Q: The target is a sigma factor-like helix-turn-helix DNA-binding protein from Bacillaceae: MGAVSIDIAANGRRLESAFPLHTVEGVESFLEKLVSLEELKYTAGDYDVTIWLVDFYEALYEAKLSQAEKKIVYFLYFEGYRQKDLTEMFGYHKNTVNTLKKRAILKLAKYYDEIRQLEVNF
The starting binder is a nanobody, numbered sequentially: QVQLQESGGGLVQAGGSLRLSCAKSGRGSSLGATGWFRQAPGKEREFVAAINYILDTTNYADSVKGRFTILRDKGMNTAYLQMNSLEPEDTAVYYCAANVFPGSRRPSITFWGQGTQVTVSS

Computed backbone of the complex, before any changes:
């Protein structure tokens, strides 16, 4: 029996130590590295990386992204499409994809900032 | 590594219902997608249903639309397949599968459970 118990609040603190996810730059950096982090989890069996991915998937669910924002994040970072590709695929204006991306990243950063501030104020 | 364990299979009369469970445990138990597949004797494994946790969408094979519903636990550790209006042709071993990256354009790893038998008698 090798089950690992995961504390969501503790996961957030450890992930923010590795990536400053309360910032837009930290969230974007993490998103751009998702494939590398997943590969490390597979090849190295790293519990910390696994915990980071679990925590981040929960953040995607909890940050209340709109459906359009979820779609942009998914196709940019999980499918690896370019913004230009999404503009054509979805019939969006050129600026729309970047705007939705920025909104999604900001919502994720705010989610992590709220968690961080709860810990600091107690 | 992720471990998947199906449960809830069994013998049921045509027109009846079953709910299958897919418990995910081990490292990386929260993933980007969960799916259900089935394999009848002498046939190839076929897709049944999937939920994409990133997009928050579900997909179903045409043969089960309206009868089967894929559901998830809030914690992303357990997925369910509610099977209603079962027919003898639904008889198969049902497998749970999970992906870290549910997209098709990036390398991804699919984890499979051992399967649970569903038998629908006429």
């Amino acid at each position: 029996m090798g089950a690992v118990s995961i504390d969501i609040a503790a996961n957030g603190r450890r992930l923010e130590s590795a990536f400053p996810l309360h910032t837009v730059e930290g969230v974007e950096s993490f998103l751009e590295k998702l494939v590398s982090l997943e590969e490390l989890k597979y090849t190295a069996g790293d519990y910390d990386v696994t915990i980071w991915l679990v925590d981040f998937y929960e953040a995607l669910y909890e940050a209340k992204l709109s459906q359009a924002e979820k779609k942009i994040v998914y196709f940019l970072y999980f499918e690896g499409y370019r913004q230009k590709d999404l503009t054509e695929m979805f019939g969006y204006h050129k600026n729309t994809v970047n705007t939705l991306k920025k909104r999604a990243i900001l919502k994720l950063a705010k989610y992590y900032d709220e968690i961080r501030q709860l810990e600091v104020n107690f | 590594q992720v471990q998947l364990q199906e449960s809830g299979g069994g013998l049921v009369q045509a027109g009846g219902s079953l709910r299958l469970s897919c418990a995910k445990s081990g490292r990386g138990s929260s993933l980007g997608a969960t799916g259900w597949f089935r394999q009848a004797p002498g046939k190839e494994r076929e897709f049944v249903a999937a939920i994409n946790y990133i997009l928050d969408t579900t997909n179903y094979a045409d043969s089960v639309k309206g009868r089967f519903t894929i559901l998830r636990d809030k914690g992303m550790n357990t997925a369910y397949l509610q099977m209603n209006s079962l027919e003898p042709e639904d008889t198969a071993v049902y497998y749970c599968a999970a992906n870290v990256f549910p997209g098709s354009r990036r390398p991804s790893i699919t984890f499979w459970g051992q399967g649970t038998q569903v038998t629908v008698s006429s």
How does it sit?

A: Nothing here has been made or tested; all structures and binding effects are predictions. In CDR2, I54 and L55 lie against the target's helical Y57, K71, Y74 and F78, while D56 forms a salt bridge with target K70. In CDR3, F101 meets target L34 and F78, and the backbones of S104 and R105 hydrogen-bond to target E79.

Q: What does R105->Y do to affinity?

A: It is predicted to reduce it. Arginine lies along target E79 and Y81, whereas the mutant cannot be placed reliably. A flexible, positive side chain may suit that acidic spot better than a ring.

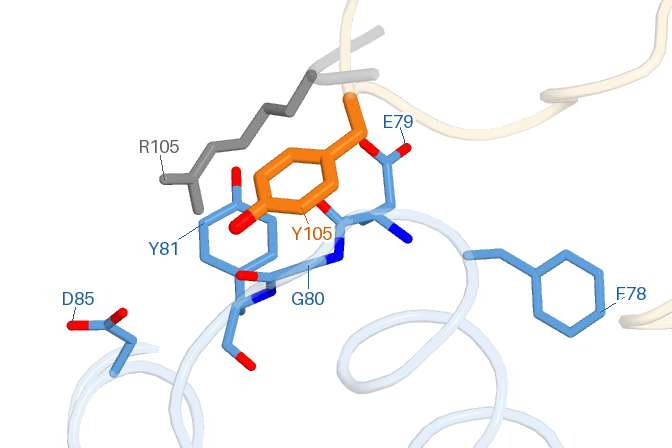
R105->Y overlaid on the parent's pose near target E79 and Y81, with the old side chain gray, the new orange and target residues blue. The close-ups each come from a single predicted structure, whose polar contacts are dashed; only those that persist from model to model count as bonds in the text.

Q: Is complex formation favoured by L55->Y with S104->K?

A: It is strongly disfavoured in the model. Leucine's fit against target K71 and Y74 and serine's backbone bond to E79 give way to an uncertain arrangement. Either larger side chain might crowd the interface.

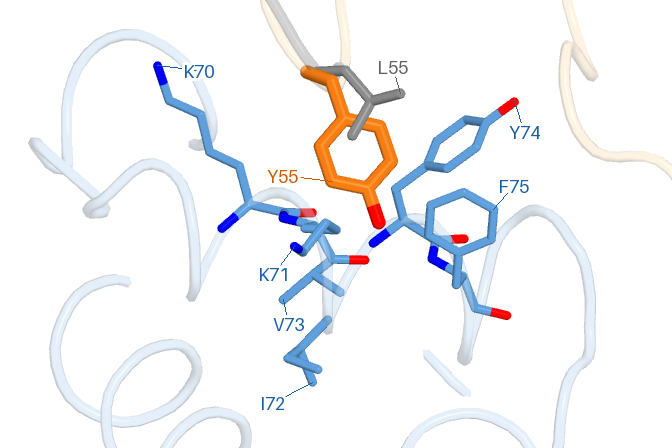
L55->Y overlaid on the parent's pose near target K71 and Y74.

Q: Is L55->D with P102->H an improvement or a regression?

A: A large predicted regression, with no dependable placement. Aspartate puts charge where leucine meets target K71 and Y74, and histidine replaces a rigid CDR3 proline that grazes Y74. Either could be responsible.

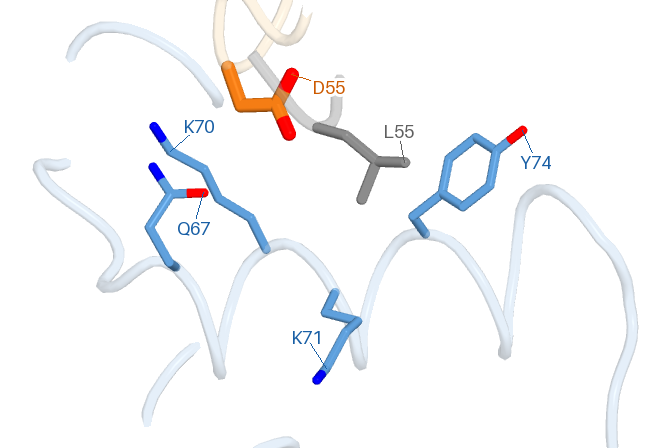
L55->D overlaid on the parent's pose near target K71 and Y74.

Q: Is F101->W a good or bad idea for binding?

A: Neither; predicted binding holds about steady, and the parent sequence stays. Tryptophan keeps target L34 and F78 and reaches E38, while framework M76 loses target Y57. There seems to be room for a larger ring, but no net benefit.

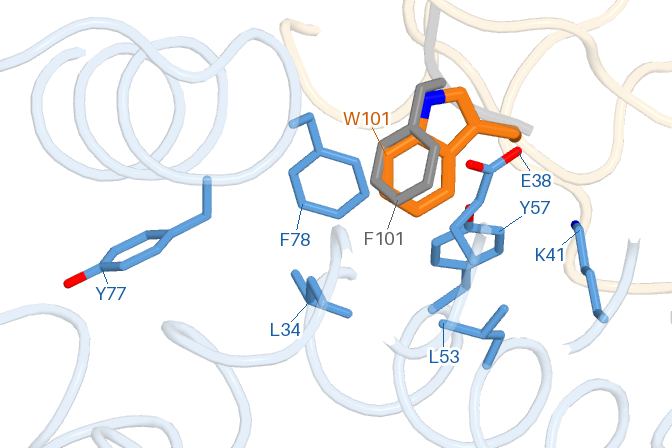
F101->W near target L34, E38 and F78.

Q: Would you expect R105->L to destabilise the complex?

A: Yes, it likely does, and the mutant's position is unclear. Leucine could offer target Y81 a hydrophobic surface but, like tyrosine, has no positive charge to complement E79.

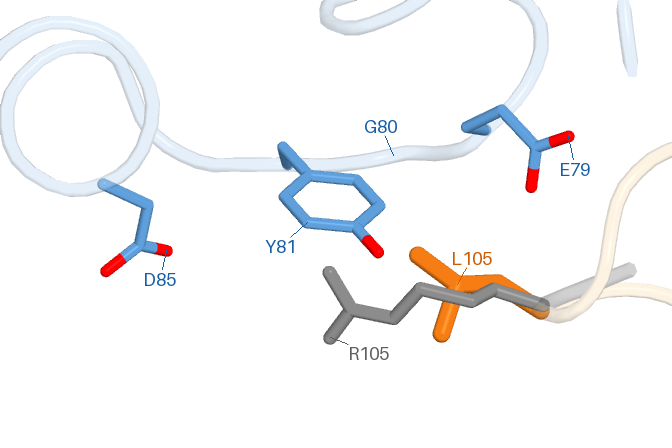
R105->L near target E79 and Y81.

Q: Is binding up, down or flat after N52->W with I109->H?

A: Far down, by prediction, with no trustworthy arrangement. CDR2's N52 only brushes target Y74, and CDR3's I109 has no lasting contact, so lost contacts explain little. Tryptophan may simply be too bulky.

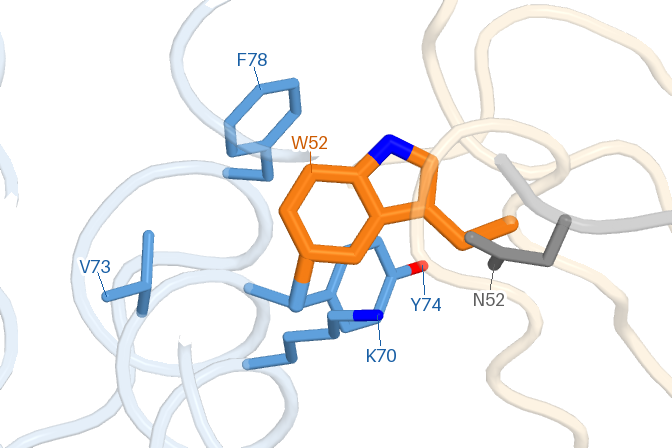
N52->W near target K70 and Y74.

Q: How do S104->P and I109->F affect affinity?

A: They are predicted to lower it, leaving the placement unresolved. Proline lacks the backbone NH that serine can offer target E79, a plausible cause, though the replacement at non-contacting 109 may contribute.

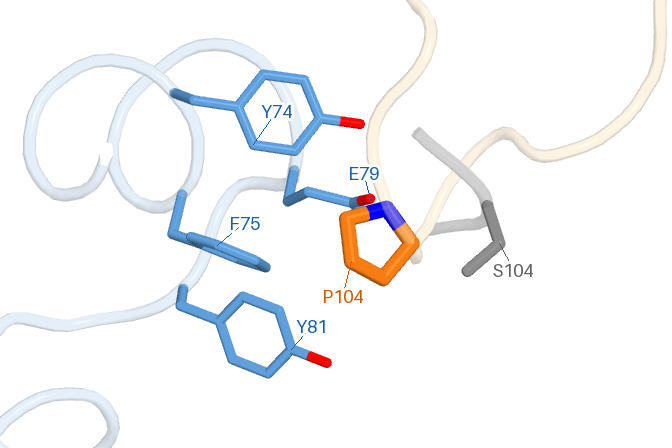
S104->P overlaid on the parent's pose near target E79 and Y81.

Q: Does G103->S favour or disfavour the complex?

A: It favours it in the model, and this mutant becomes the parent sequence. Glycine only skims target Y74 and E79; serine hydrogen-bonds to E79 and the backbone of F78. Its small hydroxyl apparently fits the polar groups at this helix end.

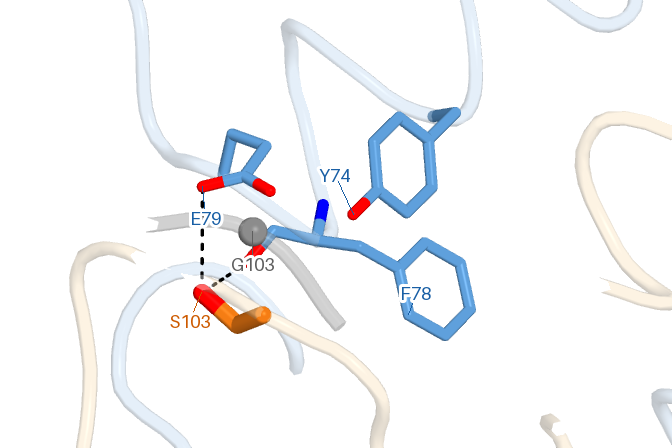
G103->S near target Y74, F78 and E79.

Q: Does F101->L improve on the parent sequence?

A: No, it is a predicted regression. Phenylalanine now touches target L34, L37 and F78. Leucine loses L37, and binder R106 loses its bond to the backbone of target Y77. Since tryptophan was tolerated, this patch probably needs a large ring.

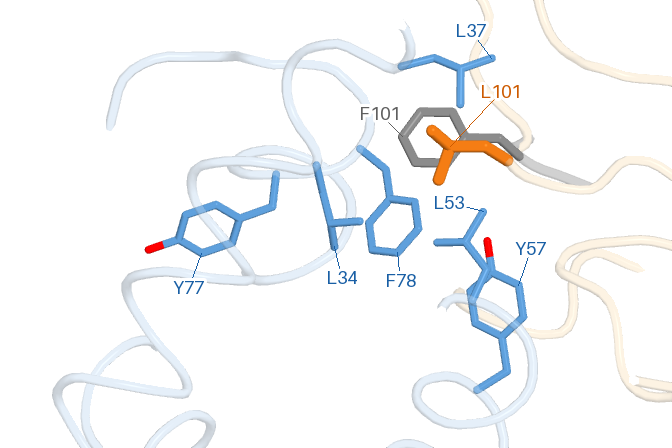
F101->L near target L34, L37 and F78.

Q: Is D56->R with R105->K good or bad for binding?

A: Bad; computed binding drops sharply and no clear complex emerges. Arginine at 56 faces target K70 with like charge instead of a salt bridge. Lysine keeps the charge at 105 but may not reproduce arginine's fit against target E79 and Y81. Their effects cannot be separated.

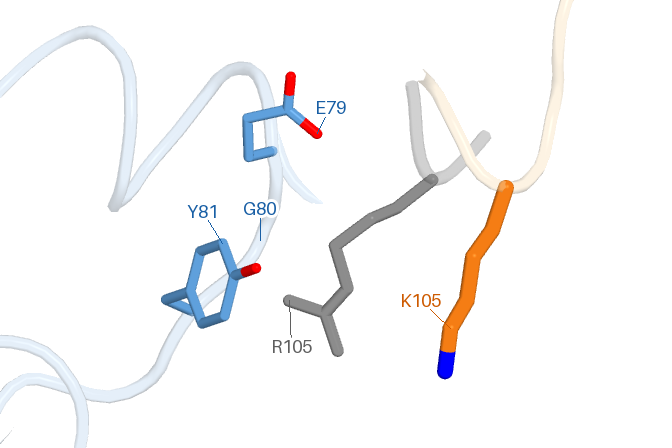
R105->K overlaid on the parent's pose near target E79 and Y81.

Q: Should D56->Y with P107->I destabilise the complex?

A: Yes, greatly, in a prediction that leaves the placement uncertain. Tyrosine cannot form the salt bridge with target K70. P107 makes no stable contact but may shape CDR3.

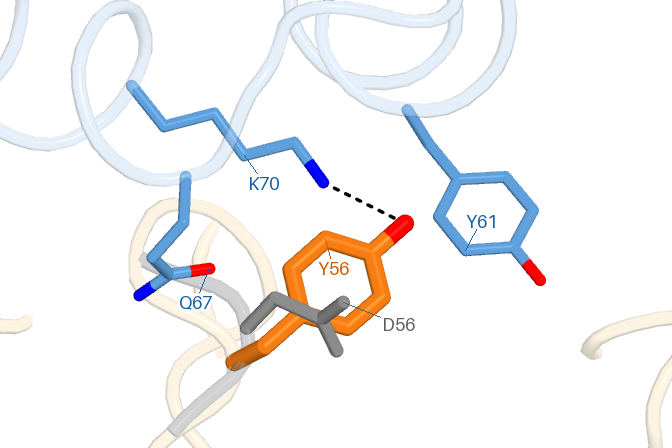
D56->Y near target Q67 and K70.

Q: Which way does binding go after I54->F?

A: Steeply down in the model. Isoleucine nestles among target Y57, L60, Y74 and F78; phenylalanine keeps L60 and Y74 and adds K70, but loses the others. The binder shifts, gaining CDR1 contacts while giving up the D56 salt bridge, L55's contact with target K71 and V100's backbone bond to target Y57. The ring seems too large for this pocket.

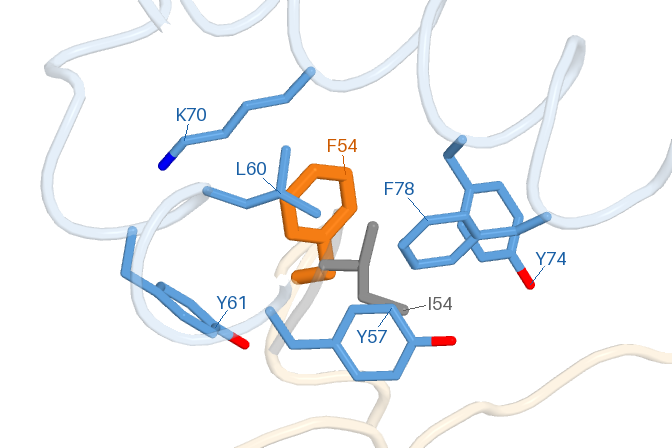
I54->F among target Y57, L60, Y74 and F78.

Q: What do S29->M and S103->R do to affinity?

A: They reduce predicted affinity. CDR1's position 29 stays peripheral, while R103 rests against target E79 without serine's hydrogen bonds. Binder R106 gains a salt bridge to target E39, but I54 loses target L60 and F101 loses target L37. Losing serine's bonds may matter most, though that replacement is not isolated.

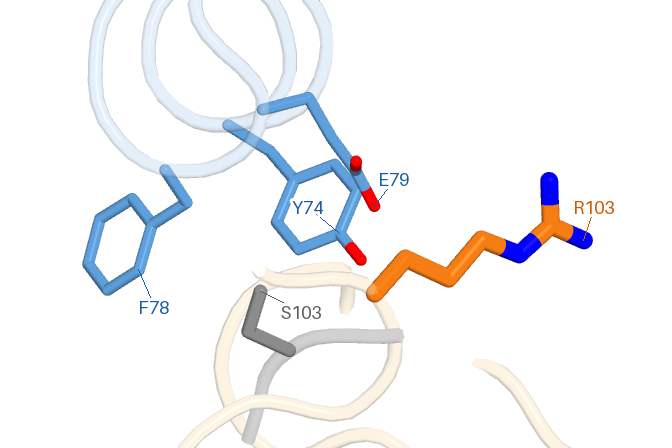
S103->R near target F78 and E79.

Q: Is complex formation helped by N52->K with S104->L?

A: It is predicted to be heavily disfavoured, with no settled arrangement. S104 now bonds to target E79 through its side chain too, which leucine cannot do. Lysine also adds length and charge beside target Y74.

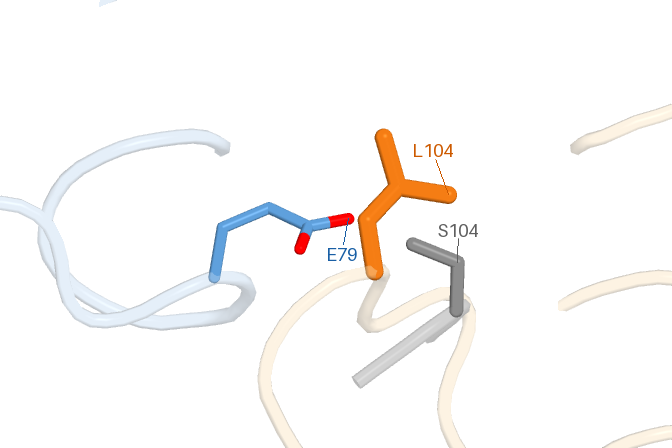
S104->L near target E79.

Q: Is D56->N with F101->R a step forward or back?

A: A long step back, by prediction, and the mutant has no reliable position. Asparagine removes the charge pairing with target K70, while arginine brings charge to hydrophobic target L34, L37 and F78, probably a poor match.

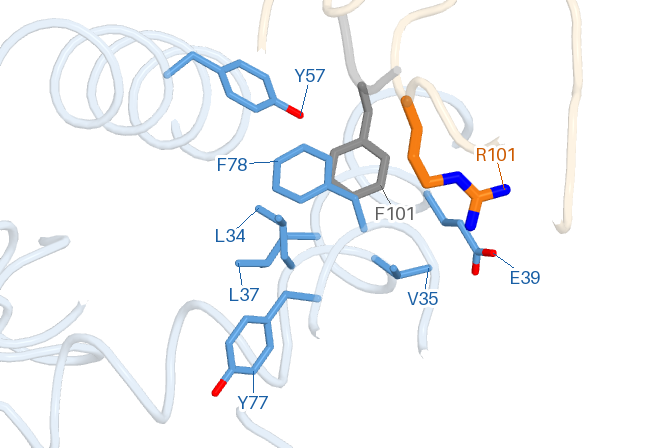
F101->R near target L34, L37 and F78.

Q: Is P102->I with S103->A a good idea?

A: No; modelled binding falls steeply and the placement is doubtful. Alanine lacks the hydroxyl that bonds to target F78 and E79. Proline only brushes target Y57, Y74 and F78, but may hold the loop in shape.

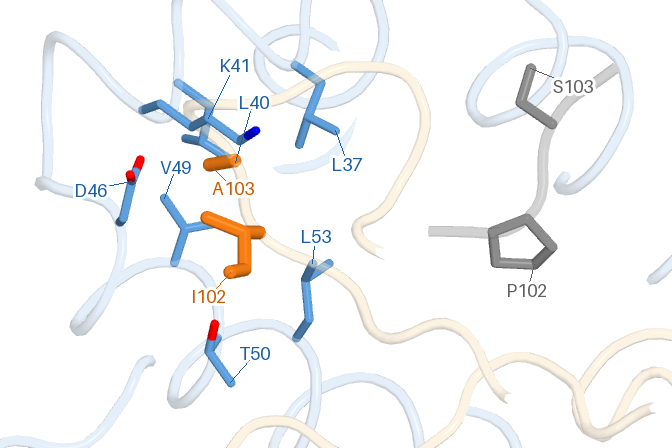
P102->I and S103->A overlaid on the parent's pose, with target L37, T50 and L53.

Q: Would D56->N with T110->Y destabilise the complex?

A: No, it is likely much more stable, and this mutant becomes the parent sequence. N56 trades the salt bridge with target K70 for a hydrogen bond to Q67. The binder shifts, bringing S30, L55 and F111 against target Y61, F75 and T50, respectively. CDR3's position 110 has no steady contact before or after, so any effect is presumably indirect. Neither replacement can be credited alone, but the result suggests F101->R drove the earlier loss alongside D56->N.

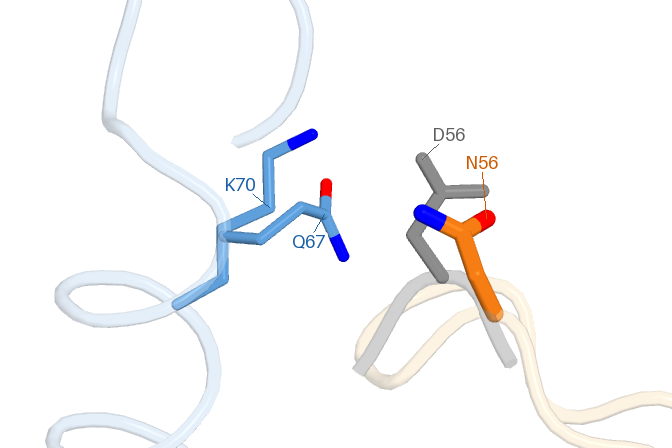
D56->N near target Q67 and K70.

Q: Does binding rise, fall or hold after P102->A?

A: It falls a long way in the model. Proline now sits against target F78, and the alanine mutant cannot be placed with confidence. Both that contact and the ring's restraint on CDR3 may matter.

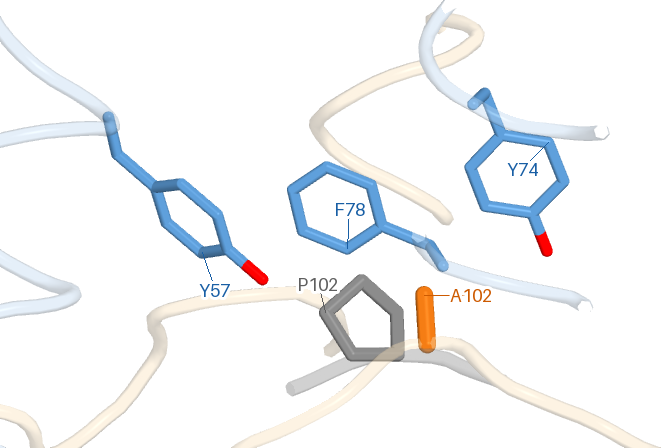
P102->A near target Y57, Y74 and F78.

Q: Which design is best overall?

A: The one carrying G103->S, D56->N and T110->Y. It is predicted to bind far better than the start, with moderate confidence in the interface: QVQLQESGGGLVQAGGSLRLSCAKSGRGSSLGATGWFRQAPGKEREFVAAINYILNTTNYADSVKGRFTILRDKGMNTAYLQMNSLEPEDTAVYYCAANVFPSSRRPSIYFWGQGTQVTVSS

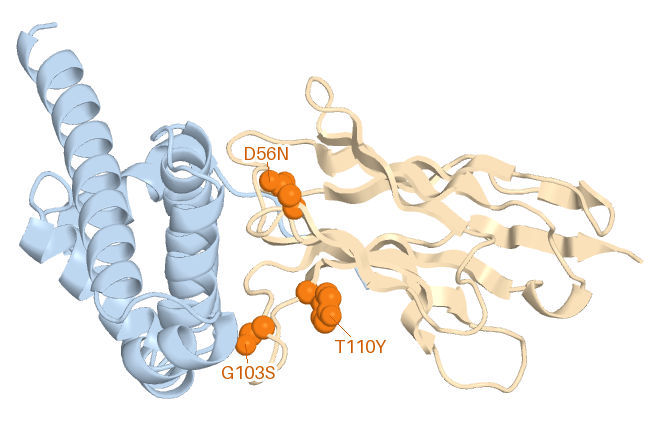
The final complex, target pale blue and binder pale orange, with side chains that differ from the start as orange spheres.

Q: What does this target want from a binder?

A: The predictions favour close hydrophobic fits around target Y57, Y74 and F78: isoleucine at binder 54, proline at 102, and a large aromatic at 101, which also reaches target L34 and L37. Leucine at 55 covers target K71, Y74 and F75. Around target E79, they favour serines at 103 and 104 and arginine at 105, while binder R106 hydrogen-bonds to the target backbone nearby. Asparagine at 56 is favoured together with tyrosine at 110, so the original salt bridge appears dispensable.

They argue against phenylalanine at 54, leucine at 101, and losing P102 or R105. Charge at 55 or 101 and bulky side chains at 52, 56, 103 or 104 also look unfavourable, though that evidence comes only from paired replacements.